Substitutions in a minibinder against ribosomal protein bS20

Our target is the small ribosomal subunit protein bS20 from the Patescibacteria group: MPIKPAAFKALRQTKKRTARNTKIRSDLEALVRRVRKTAGSDAAKAADWFRQTVKAIDRAVQRGVLKKNTAARTKSRLAKLIKSAAKR

We start from this 94-residue minibinder: SDFEADEITNEIIEIMADGKDAKKKARTYLNEAKAKYDFTREFLYDVADILTLKLADYDDDSEEADRLFDALDKVLDSDDFSADAFIDAVVDAL

The site is mostly helical and rich in positive charge. The target presents Arg25, Arg33, Arg36, Arg73 and Arg77, along with acidic Glu29 and hydrophobic residues such as Phe8, Leu11, Leu28 and Val32. The binder meets them with its first, third and fourth helices. Every structure and effect we discuss is computed, and none comes from a binding measurement. Each step modifies the best design so far, which we call the template.

1. We begin with asparagine in place of Asp57 and lysine in place of Tyr58. Predicted binding is about the same. Position 57, ending the third helix, gives up its salt bridge to target Arg25, and loop position 58 leaves target Phe8 and Leu11. The binder shifts and its Leu53 reaches target Val32, which may offset those losses. We keep the template.

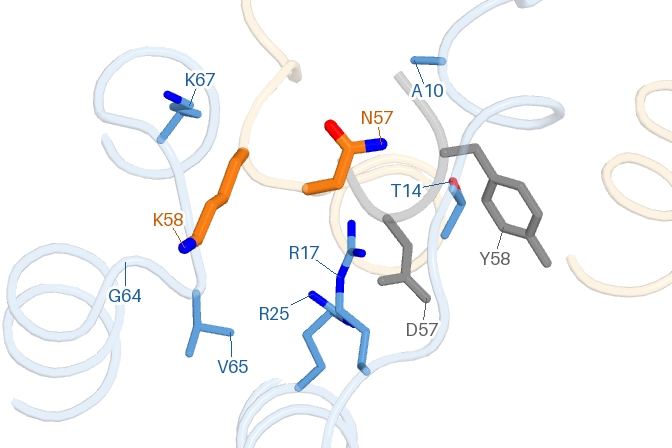
Asparagine in place of Asp57 and lysine in place of Tyr58, with old side chains gray, new ones orange and target residues, including Arg17 and Arg25, blue. Throughout, dashed lines are the polar contacts of just the one model drawn; only those that persist from model to model count as bonds in the text.

2. Next come tyrosine in place of Leu53, lysine in place of Arg67 and histidine in place of Phe69. This variant is predicted to bind far more weakly. In the template, Leu53 nestles against target Leu28, Glu29 and Leu66, while Phe69 lies against target Arg73. Tyrosine may be too bulky for the leucine's space, but the variant has no reliable pose, and we cannot separate the substitutions.

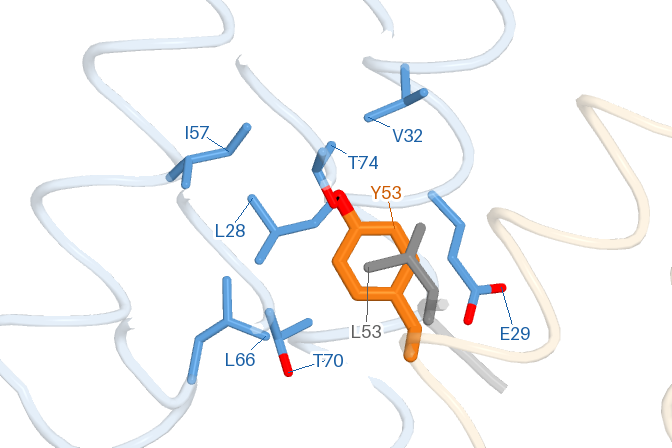
Tyrosine in place of Leu53, near target Leu28, Glu29 and Leu66.

3. With glutamate in place of Asp46, arginine in place of Ile50 and serine in place of Asp73, the binder is predicted to bind much more weakly. No dependable complex emerges, so we reason from the template. Ile50 rests on target Glu29 and Arg33, and the latter could repel an incoming arginine. Serine also lacks the charge with which Asp73 pairs with target Arg73 and Arg77.

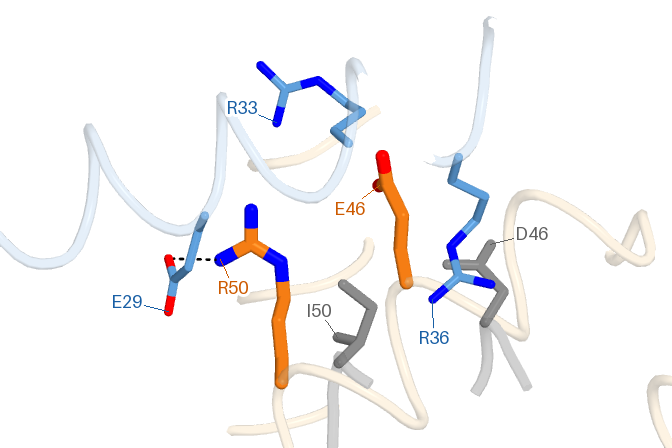
Arginine in place of Ile50 and glutamate in place of Asp46, with target Glu29, Arg33 and Arg36.

4. Now take glutamine in place of Leu53 and isoleucine in place of Tyr58. The prediction is far weaker binding, with no trustworthy placement. Glutamine puts a polar amide where leucine touches target Leu28 and Leu66. Since step 1 tolerates losing Tyr58, suspicion falls on position 53, although isoleucine may have its own cost.

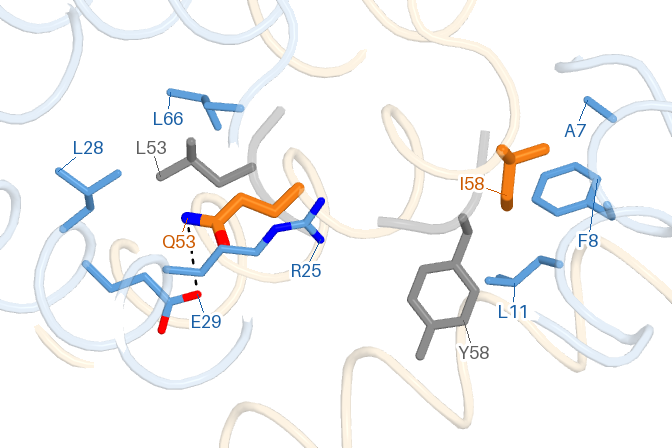
Glutamine in place of Leu53 and isoleucine in place of Tyr58, with target Phe8, Leu11, Leu28 and Leu66.

5. Proline in place of Asp57 and isoleucine in place of Phe69 give a design that is predicted to bind more weakly. Its pose is uncertain. Proline cannot keep the salt bridge to target Arg25 and may distort the end of the third helix, but this step does not distinguish that from losing the ring against target Arg73.

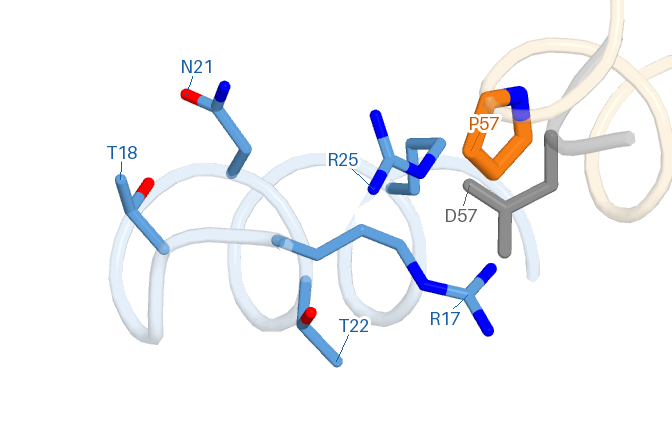
Proline in place of Asp57, near target Thr22 and Arg25.

6. Here we have leucine in place of Asp6, leucine in place of Asp49 and alanine in place of Asp59. Binding is predicted to weaken, and the geometry is unresolved. Three negative charges disappear opposite a basic surface. Asp49, on the third helix, is plausibly the costliest, since it pairs with target Arg36 and Arg77, though Asp6 also pairs with target Arg33.

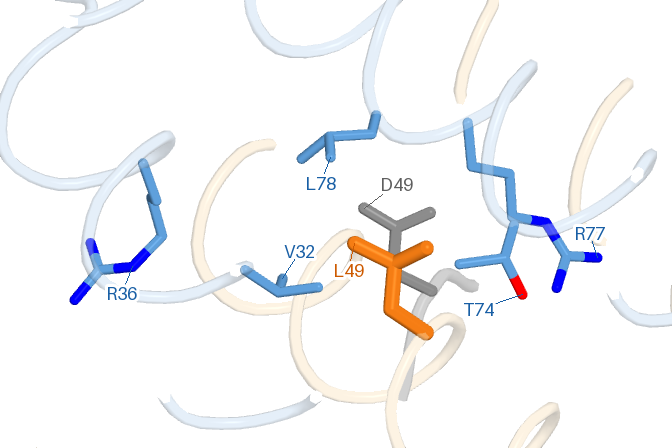
Leucine in place of Asp49, near target Val32, Arg36 and Arg77.

7. Glutamine in place of Asp6 and leucine in place of Asp18 leave predicted binding essentially unchanged. On the first helix, Asp6 attracts target Arg33 but sits close to the like charge of target Glu29. Glutamine hydrogen-bonds to that glutamate and still touches the arginine, so lost attraction and relieved repulsion may cancel. Position 18 only grazes the target. The template stays.

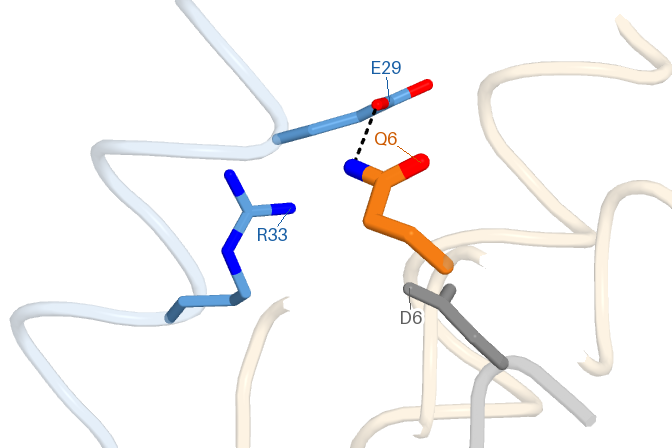
Glutamine in place of Asp6, beside target Glu29 and Arg33.

8. This step puts arginine in place of Lys54, and the design is predicted to bind much more tightly. The lysine, on the third helix, scarcely reaches target Glu29, whereas arginine lies against it and forms a salt bridge. Its longer reach and broad guanidinium group probably explain the difference. The pose also shifts, pairing binder Asp2 with target Arg33. This becomes our template.

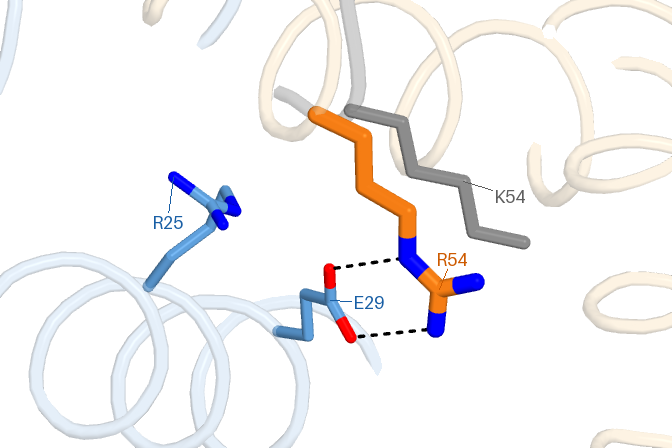
Arginine in place of Lys54, with target Arg25 and Glu29.

9. Consider glutamine in place of Met16 with proline in place of Asp49. Predicted binding falls sharply, leaving no credible pose. Proline removes the charge that engages target Arg36 and Arg77, and probably disrupts the third helix. Glutamine may also suit target Phe8 less well than methionine does.

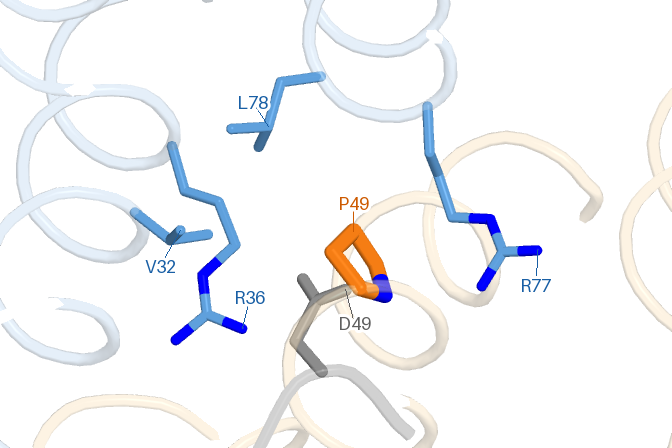
Proline in place of Asp49, near target Arg36 and Arg77.

10. With arginine in place of Tyr45 and proline in place of Leu53, the variant is predicted to bind far more weakly. We have no reliable new contacts to inspect. Tyr45 lies against target Arg36 and Arg77, unwelcoming neighbours for another positive charge, and proline threatens both the helix and the packing that leucine supplies.

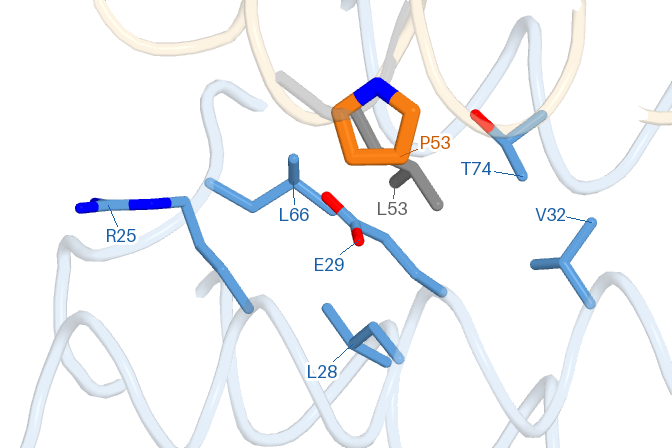
Proline in place of Leu53, near target Leu28, Glu29 and Leu66.

11. Next are valine in place of Ala5, serine in place of Asp46 and isoleucine in place of Phe69. The result is predicted to bind more tightly, and we carry all three forward. The contacts do not readily explain why. Position 5 remains marginal, position 46 loses a salt bridge to target Arg33, and position 69 still rests on target Arg73, though binder Glu64 now reaches target Phe8. With isoleucine acceptable here, proline looks the likelier problem in step 5.

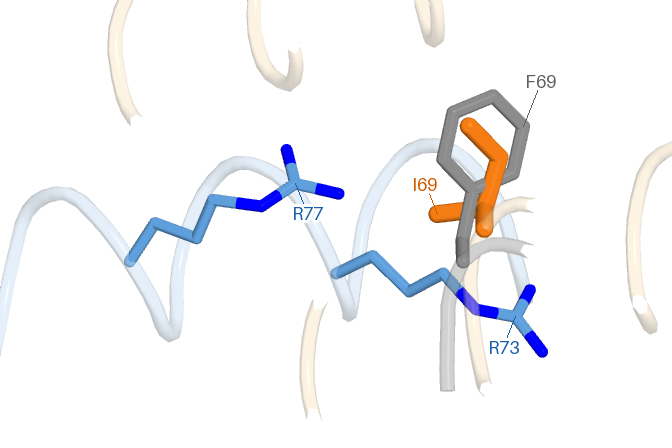
Isoleucine in place of Phe69, with target Arg73 and Arg77.

12. We turn to tryptophan in place of Ala48, tryptophan in place of Asp49 and tyrosine in place of Arg54. Much weaker binding is predicted, without a convincing complex. These neutral rings cannot replace the salt bridges from Asp49 to target Arg36 and Arg77, or from Arg54 to target Glu29. Their bulk may also crowd the interface.

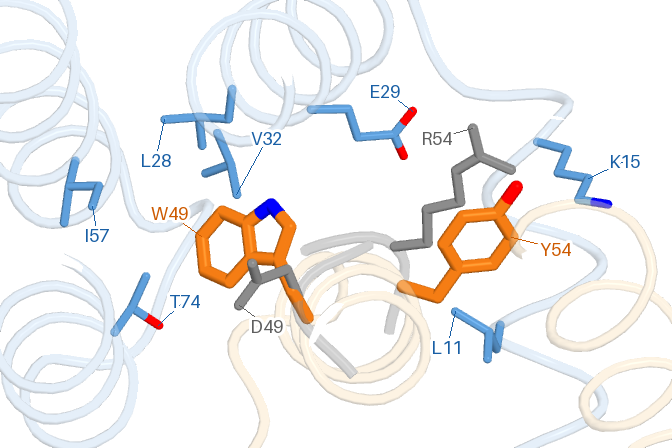
Tryptophan in place of Asp49 and tyrosine in place of Arg54, with target Leu28, Glu29 and Val32.

13. Leucine in place of Ala48 and aspartate in place of Thr52 yield a design that is predicted to bind more tightly. Leucine reaches from the third helix to lie against target Arg77, which alanine only brushes. Threonine offers that arginine a hydrogen bond, while aspartate forms salt bridges to target Arg73 and Arg77 and hydrogen-bonds to target Thr70. Both packing and charge may contribute, and the pair enters the template.

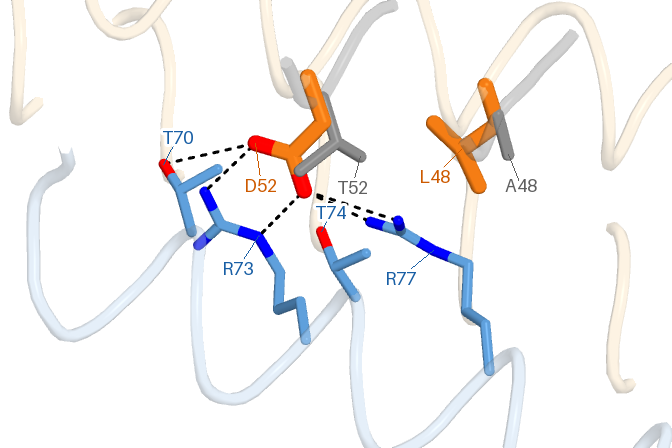
Aspartate in place of Thr52 and leucine in place of Ala48, with target Thr70, Arg73 and Arg77.

14. With glutamine in place of Asp57, predicted binding holds about level. The salt bridge to target Arg25 gives way to hydrogen bonds with target Arg17 and Arg25, and the longer side chain lies along both. That seems an even trade, and we retain aspartate.

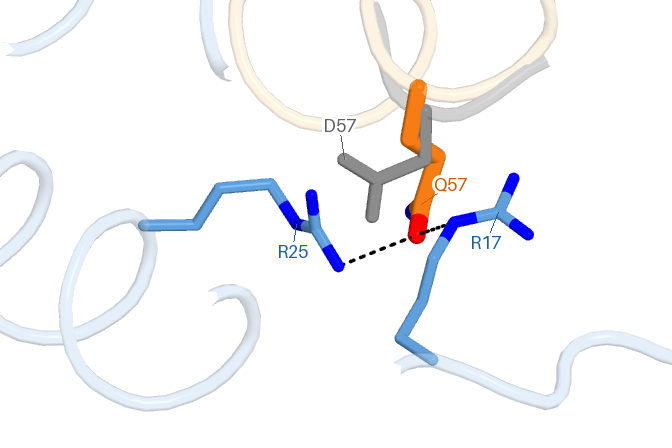
Glutamine in place of Asp57, beside target Arg17 and Arg25.

15. Asparagine in place of Asp61 and threonine in place of Ala65 make little difference to predicted binding. Loop position 61 has no lasting target contact in either form, and position 65, on the fourth helix, loses only a glancing touch with target Phe8. Neither substitution is kept.

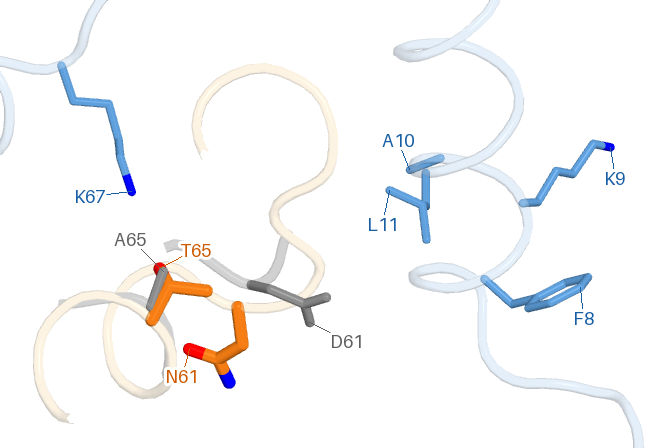
Asparagine in place of Asp61 and threonine in place of Ala65, with target Phe8 and Lys67.

16. Now we put valine in place of Met16, and the design is predicted to bind about as tightly as before. Methionine extends from the first helix to target Phe8 and Leu11, while the shorter valine makes no consistent contact. That packing apparently contributes little. The template is unchanged.

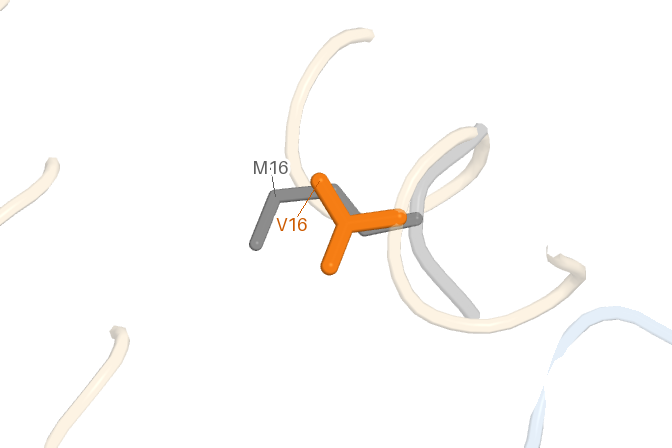
Valine in place of Met16, with the old binder laid onto the new pose.

The best design overall comes from step 13 and is predicted to bind much more tightly than the start. It carries Val5, Ser46, Leu48, Asp52, Arg54 and Ile69: SDFEVDEITNEIIEIMADGKDAKKKARTYLNEAKAKYDFTREFLYSVLDILDLRLADYDDDSEEADRLIDALDKVLDSDDFSADAFIDAVVDAL

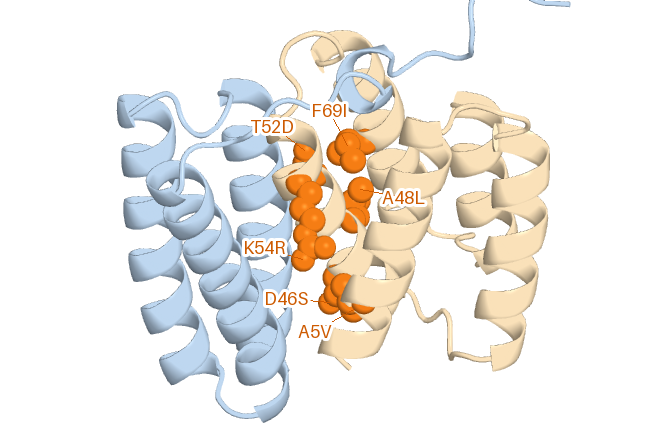
The final complex, with the target pale blue, the binder pale orange and side chains that differ from the start as orange spheres.

So what does this target want? The predictions favor an acidic face on the binder's third and fourth helices. Asp49 and Asp52 between them engage target Arg36, Arg73 and Arg77, and binder Asp66, Asp70, Asp73 and Asp77 extend the charge pairing. The clearest single preference, however, is for arginine at binder position 54, opposite target Glu29. Around these charges, the favored design packs with Tyr45 and the aliphatic Leu48, Ile50, Leu53 and Ile69, though none is tested alone. Binder position 57 accepts a neutral amide, and position 16 a smaller side chain.

The predictions argue against proline in the third helix, removing the acid at 49, bulky or polar replacements at 53, and arginine at 45 or 50. Each of those cautions is an inference from substitutions made in combination.